# Mutations in a minibinder designed against bacterial hemerythrin

Target, bacterial hemerythrin: MAIIWTEDLSTGVSQIDEQHKELFKRVNDLIAACSKGKGREEIVKVMDFLGEYVVMHFGAEEKYMQDNDFPGYRAHKEQHDGFVTEFNEVKRKMEQNGPTVDLVVKINHFLIDWLINHIKKTDKVLGAFLKNKI

Starting binder: MTEKDIEFLEAVERRIDYMKLGIILFKFWAKEGDDEEVLEKELFKALGENMEELKEIIKEYKAN

Structure prediction before any mutation:
Amino acid sequence: MAIIWTEDLSTGVSQIDEQHKELFKRVNDLIAACSKGKGREEIVKVMDFLGEYVVMHFGAEEKYMQDNDFPGYRAHKEQHDGFVTEFNEVKRKMEQNGPTVDLVVKINHFLIDWLINHIKKTDKVLGAFLKNKI
Amino acid sequence: MTEKDIEFLEAVERRIDYMKLGIILFKFWAKEGDDEEVLEKELFKALGENMEELKEIIKEYKAN
């Protein structure tokens, strides 16, 4: 159930592509922790580590967009904000009640589907714009 | 096969994987001594949610 970065996902911007590869690694670390039946605390720690990187990565993309006057900035940032809101909502539920089977499945489902769709449909548009600027 | 067909099959595959993950967690945490009645309710919730998404994915694919 690992996700694999392939060249068809390339945005053409090396820093963004390297950060996407690191994101895939951290998502795979979460998948592996879950699939190996790690304790609930360990799953949450791996999830937190992933979440810290996501926020940094979104900040880096948003800085590229702002520095280069990317016309799609507001729409792209709204997707980032929506992800952060949903991720934090699941995290709060896990903190209140502990990670349940359904919540752990839900966060993996959300992360994988959202990330793949966002890269393919949104980050590649940003990357195409940036190739002519940086 | 079209790009739309490939995306459909991959979406179906991922729902199967998410349900498998629920089964894996149930097995491991039950072996660790967790309450199996509680784990069963959690697993059935995960399975149910993914089965509903499968129905929707199939419905959308057939409509297009």

All structures here were predicted, and every binding outcome was computed from them rather than measured.

## 1. E53D

For E53D, predicted binding to the target was higher. In the binder's second helix, E53 had formed a hydrogen bond with target H109. The shorter aspartate kept that bond and also packed against the histidine, a closer fit that may have outweighed its proximity to the like charge of target D113. This mutant became the parent sequence.

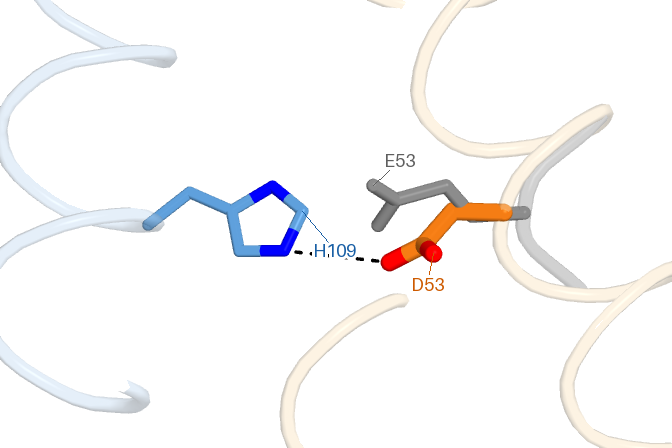
E53D beside target H109, with the old side chain in gray, the new one in orange and target residues in blue. Dashes in these pictures mark polar contacts in a single prediction; only those that persist from model to model count as bonds in the text.

## 2. F26Y+E42Q

Carrying F26Y+E42Q, the binder was predicted to bind better than the parent sequence. Position 26, in the first helix, only grazed target V101 with either ring. In the second helix, Q42 preserved the glutamate's packing on target T100 and V101 and its hydrogen bond to the V101 backbone, without placing a negative charge near target D102. Binder W29 also gained contact with target P99 and T100. Relief of repulsion was a plausible cause, although the mutations were not separated. Both were carried forward.

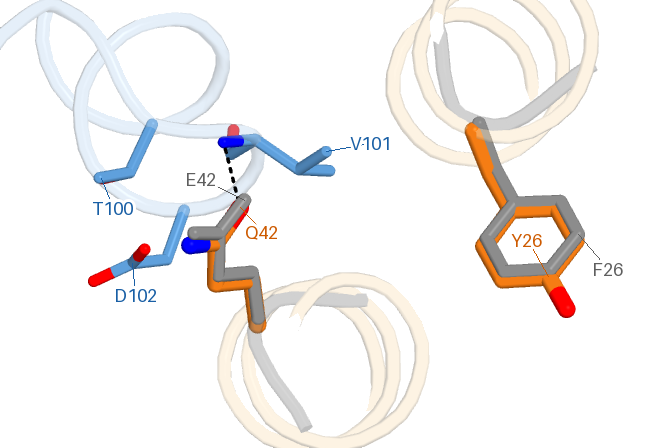
E42Q and F26Y, with target T100, V101 and D102.

## 3. R15H

Predicted binding after R15H was essentially unchanged. Histidine at this first-helix position retained the arginine's hydrogen bond and packing with target H109 but gave up its salt bridge to target D113. Binder Y18 gained packing on D113, and binder D53 no longer lay close to that charge. The salt bridge thus seemed dispensable, or was compensated. The parent sequence kept R15.

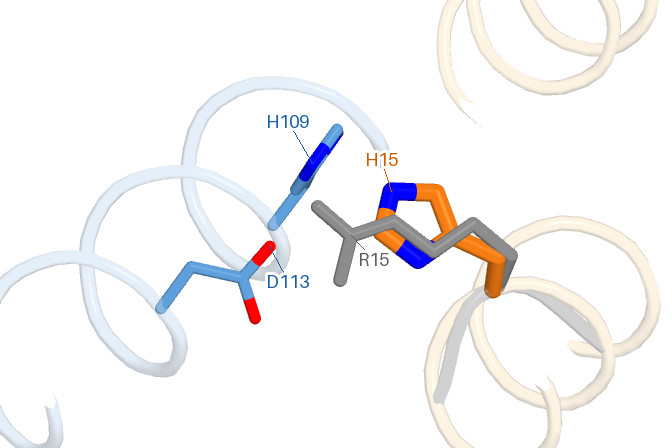
R15H, with target H109 and D113.

## 4. F28N+Q42E

In the presence of F28N+Q42E, modelled binding appeared unaffected. Late in the first helix, F28 had rested on target K36 and G37, whereas asparagine reached only G37. Glutamate at 42 kept the glutamine's contacts but restored the negative charge near target D102. Binder W29 gained a hydrogen bond to the backbone of target K38, and binder L21 lost target V105. Small effects may have cancelled, and neither mutation was adopted.

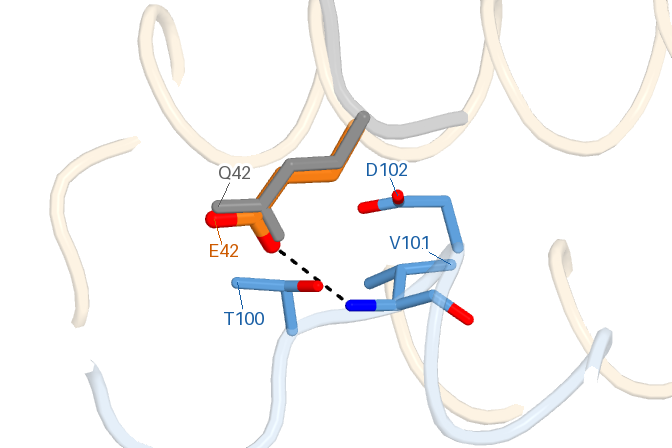
Q42E, with target T100, V101 and D102.

## 5. L39H+D53F

The binder was changed by L39H+D53F, and what followed was a severe impairment of predicted binding. In the second helix, L39 had lightly brushed target R40 and V101, while D53 had hydrogen-bonded to target H109. Phenylalanine could not supply that bond, and histidine might have disturbed the binder's own packing. The mutant yielded no reliable bound structure, however, so neither idea could be checked. It was discarded.

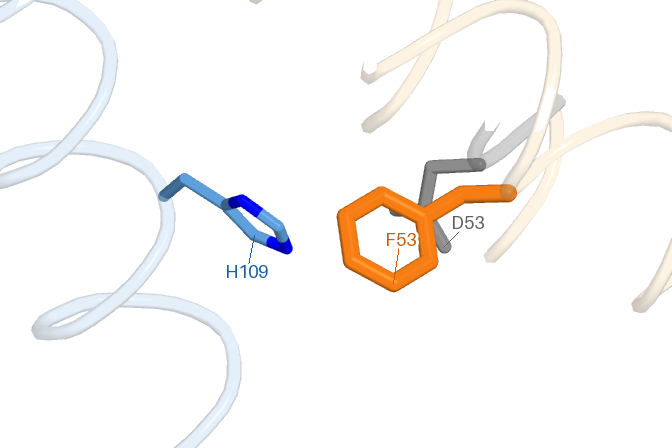
D53F, with target H109.

## 6. R14H+Q42L

For R14H+Q42L, predicted binding was far lower. In the parent sequence, R14 of the first helix formed a salt bridge with target D113 and lay against target I116, while Q42 hydrogen-bonded to the backbone of target V101. Histidine is shorter than arginine and mostly uncharged, and leucine has no polar side-chain group, so both ends of the interface may have suffered. The mutant could not be placed on the target with confidence and was dropped.

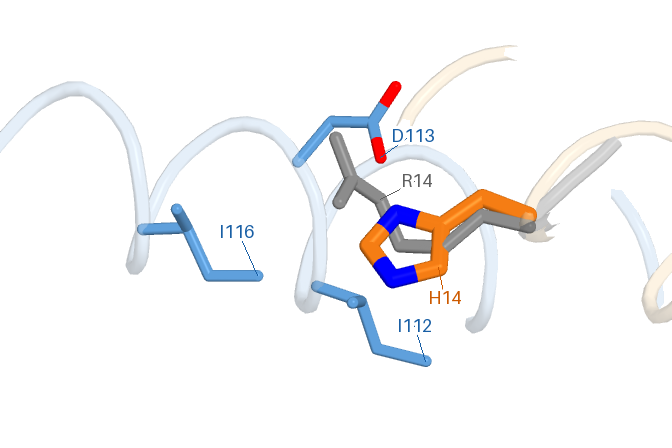
R14H, with the mutant laid onto the pose of the parent sequence, beside target I112, D113 and I116.

## 7. E7D+W29L

Carrying E7D+W29L, the binder was impaired in predicted binding relative to the parent sequence. Near the end of the first helix, W29 had spread across target R40, I43, P99, T100 and V101, whereas leucine made only glancing contact with P99 and V101. Early in that helix, D7 turned a marginal contact with target K120 into a salt bridge, and binder E10 formed another. These exposed ion pairs apparently could not replace a broad aromatic surface. Neither mutation was kept.

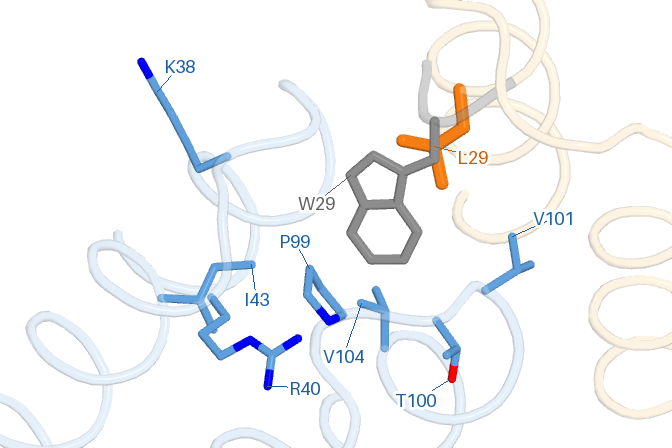
W29L, with target R40, I43, P99, T100 and V101 among the surrounding residues.

## 8. E10D+R14H

Predicted binding after E10D+R14H was greatly reduced. In the first helix, E10 had only skirted target K120, and D10 made no persistent contact. H14 lost the arginine's salt bridge to target D113 and packing on target I116, retaining just a faint touch on I112 and D113. Binder D53 also stopped packing on target H109. Position 14 had more to lose and was the likelier cause, though it was not tested alone. The parent sequence stood.

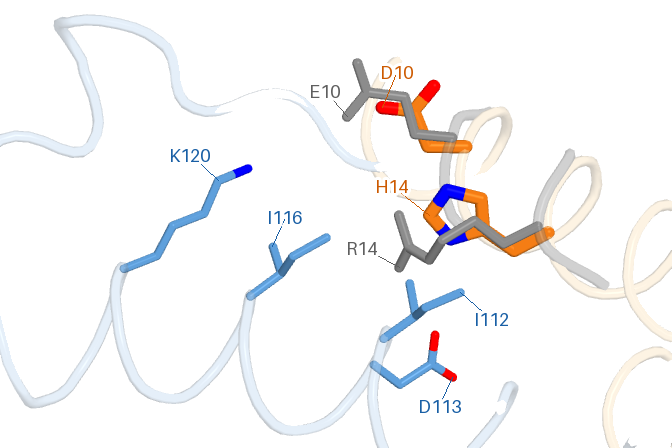
R14H and E10D, with target I112, D113, I116 and K120.

## 9. R14Q+N50G

In the presence of R14Q+N50G, modelled binding appeared sharply diminished. Neutral Q14 scarcely reached target I112 and D113, and binder Y18 lost its hydrogen bond to D113 as well. In the second helix, G50 gave up the asparagine's slight contact with target V105 and H109, while binder D53 ceased to pack on H109. The loss of the arginine again offered an explanation, but glycine could also have destabilized the helix. The mutant was set aside.

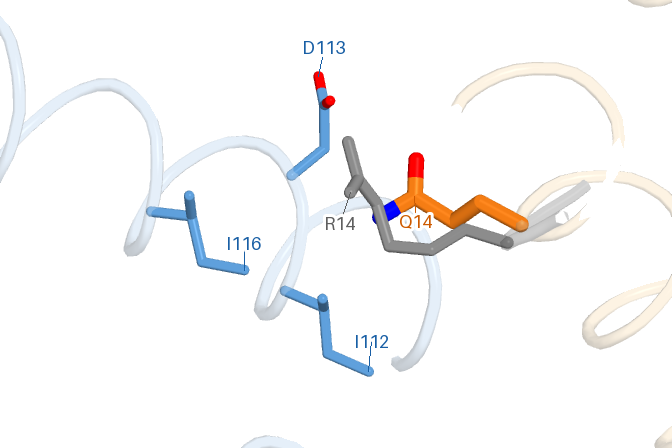
R14Q, with target I112, D113 and I116.

## 10. R14E+Y18H

The binder was changed by R14E+Y18H, with a large predicted loss of binding. E14 hydrogen-bonded to target H109 instead of pairing with D113. One turn along the helix, Y18 had packed on target M1, H109 and I112 and hydrogen-bonded to D113, whereas H18 packed on N108 and H109 and bonded to the H109 backbone. Binder R15 lost its salt bridge too. The new bonds apparently did not make up for the dismantled network around D113, and the parent sequence was retained.

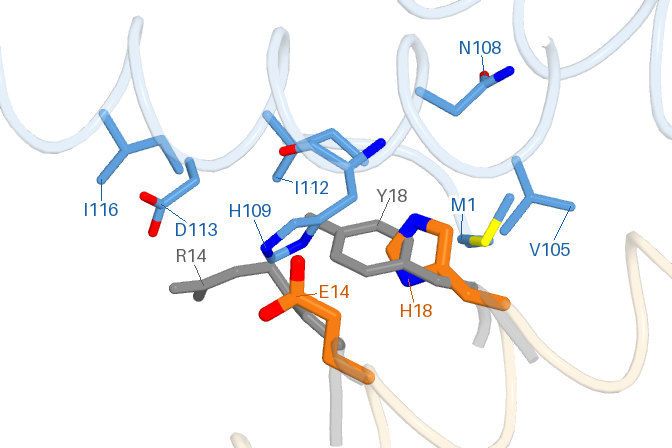
Y18H and R14E, with target residues including M1, N108, H109, I112 and D113.

## 11. Y26V+A46F

For Y26V+A46F, computed binding was much lower, and no trustworthy complex emerged. Y26 had been peripheral, only just meeting target V101, but A46 in the second helix had sat directly against target D102 and V105. A phenyl ring might not have fitted where a methyl group had, although valine, a poor helix former, could also have contributed. Neither mutation was carried forward.

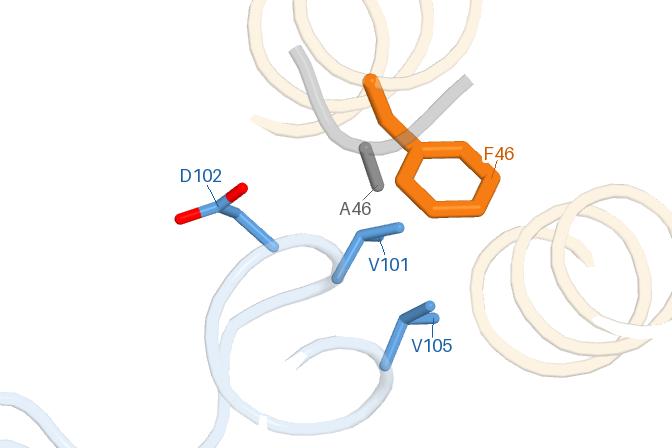
A46F, with target V101, D102 and V105.

## 12. Y18N

Carrying Y18N, the binder was predicted to bind less well than the parent sequence. Asparagine packed on target V105 and H109 and hydrogen-bonded to H109, but lost the tyrosine's contacts with M1, I112 and D113. Binder R14 also left target I116, R15 lost its salt bridge, and D53 lost its hydrogen bond. This single mutation suggested that the long, hydroxyl-tipped ring supported its neighbours as well as making its own contacts. Y18 stayed.

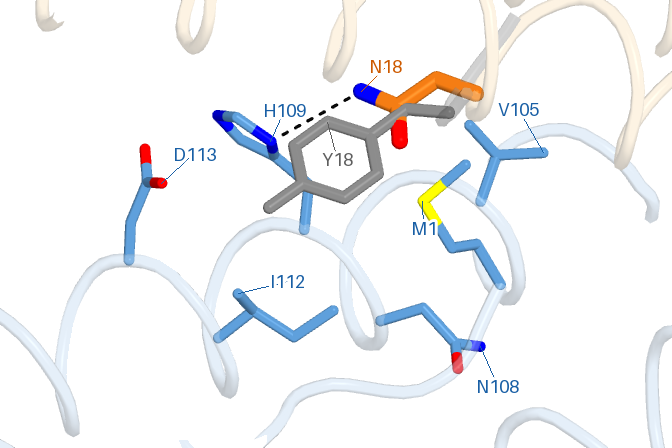
Y18N, with target M1, V105, N108, H109, I112 and D113.

## 13. L21M+F28I

Predicted binding after L21M+F28I was about the same. In the middle of the first helix, methionine kept the leucine's packing on target C34, V105 and N108 and exchanged M1 for I31. I28 retained target G37 but lost K36, and binder E7 gained a salt bridge to target K120. Both positions seemed to tolerate another nonpolar side chain, but the parent sequence was left as it was.

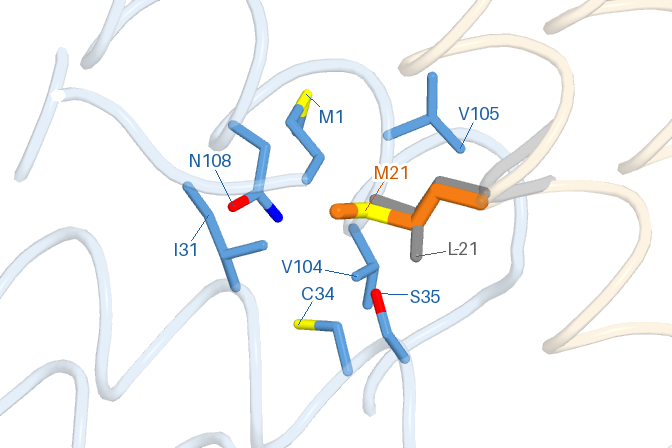
L21M, with target residues including M1, I31, C34, V105 and N108.

## 14. D17E

In the presence of D17E, modelled binding appeared unaltered. Both acids at this first-helix position packed on target M1, so the extra methylene group found no new partner. A salt bridge between binder E7 and target K120 appeared again, without evident benefit. The mutation was not adopted.

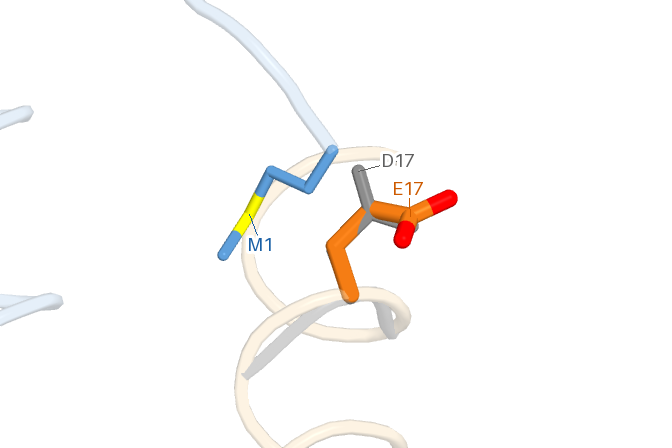
D17E, with target M1.

## 15. L25Q

The binder was changed by L25Q, and its predicted binding weakened. In the first helix, L25 had packed on a nonpolar patch formed by target C34, V101 and V104. Glutamine kept C34 and V104 and added a hydrogen bond to the C34 backbone, but lost V101, while binder L21 traded target V105 for V104. The new bond probably did not repay the cost of putting an amide in such hydrophobic surroundings. L25 was retained.

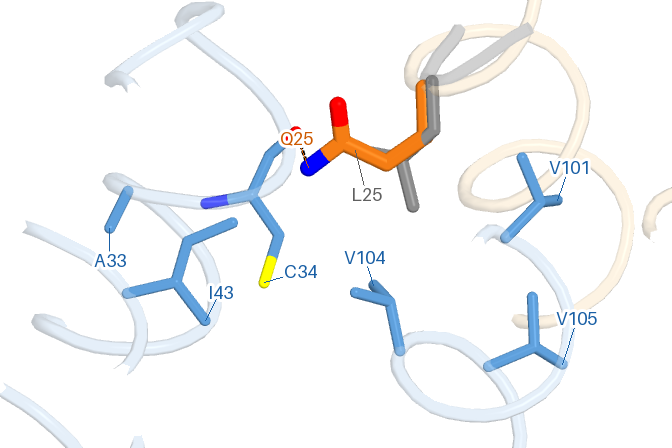
L25Q, with target C34, V101 and V104 among the nearby residues.

## 16. F28N+N50E

For F28N+N50E, predicted binding was higher. N28 gave up the ring's contact with target K36, kept G37, and this time hydrogen-bonded to the backbone of target S35. Where N50 had made only slight contact, the longer E50 packed on target V105 and H109 and hydrogen-bonded to H109, as binder D53 lost its own bond there. F28N had brought no gain alongside Q42E, which hinted at a role for E50 without isolating it. This mutant became the parent sequence.

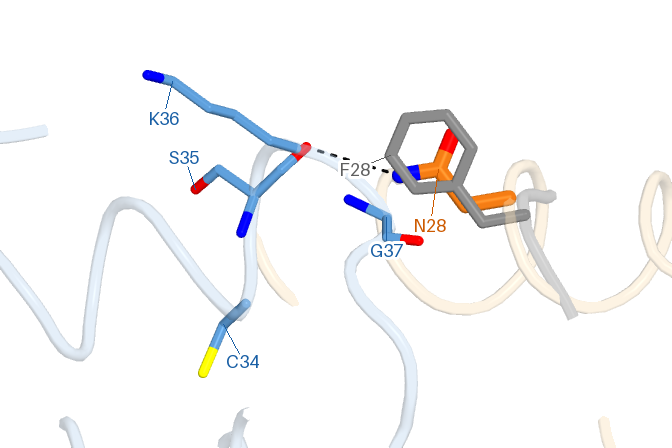
F28N, with target C34, S35, K36 and G37.

## 17. N28Q+E50L

Carrying N28Q+E50L, the binder was unchanged in predicted binding relative to the new parent sequence. Q28 lost the bond to target S35 and hardly met G37. L50 kept the packing on target V105 and H109, while the hydrogen bond to H109 returned to binder D53. Binder E32 also gained a salt bridge to target R40. Packing at position 50 may therefore have mattered more than charge. The parent sequence was kept.

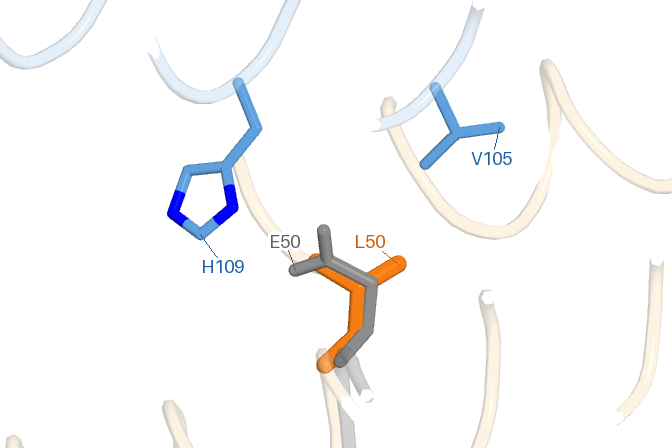
E50L, with target V105 and H109.

## 18. G22I

Predicted binding after G22I was greatly reduced. In the first helix, G22 had lain just within reach of target V101 and V105, and isoleucine packed on both. Binder N28 and W29 gained hydrogen bonds to the target backbone, but R14 lost target I116, R15 its bond to H109, and Y18 its bond to D113. Binder E49 also approached the like charge of target D102. The branched side chain seemed to act as a wedge, shifting the helix at the expense of more valuable contacts. Glycine was retained.

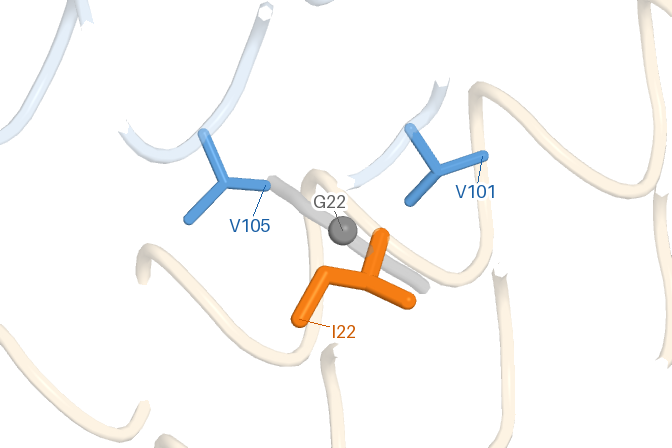
G22I, with target V101 and V105.

## The resulting design

The best design was mutant 16, which carried F26Y+F28N+E42Q+N50E+E53D. It had a confidently modelled interface and was predicted to bind far better than the starting binder.

Final binder: MTEKDIEFLEAVERRIDYMKLGIILYKNWAKEGDDEEVLEKQLFKALGEEMEDLKEIIKEYKAN

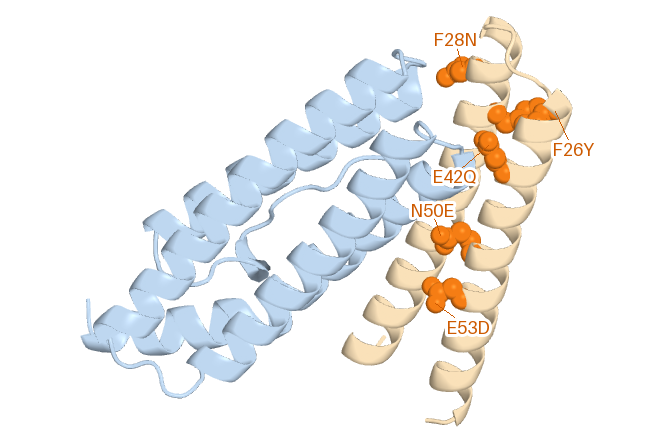
The final complex, with the target in pale blue, the binder in pale orange, and side chains that differ from the start as orange spheres.

## What the predictions favored

At target D113 and its neighbours I112 and I116, the predictions favored a long cation at binder position 14 and tyrosine at 18. Every mutant lacking R14 fared far worse, although each carried a second mutation. Position 15 accepted histidine as well as arginine.

Along the target's nonpolar surface, they favored leucine at binder position 25, facing C34, V101 and V104, and a hydrophobic residue such as leucine or methionine at 21. The broad ring of W29 appeared to suit the patch around target R40 and P99 to V101. Glycine at 22, and probably alanine at 46, let the helices sit close to target V101 and V105.

At the margins, the preferences were more tentative: neutral glutamine at 42 near target D102, aspartate at 53 beside target H109, and a side chain at 50 able to pack on V105 and H109. Positions 17 and 28 were permissive.

The changes to avoid were added bulk at 22 and probably 46, a polar group at 25, and replacement of R14, Y18 or W29 by shorter side chains. Extra salt bridges to target K120 brought no evident predicted gain.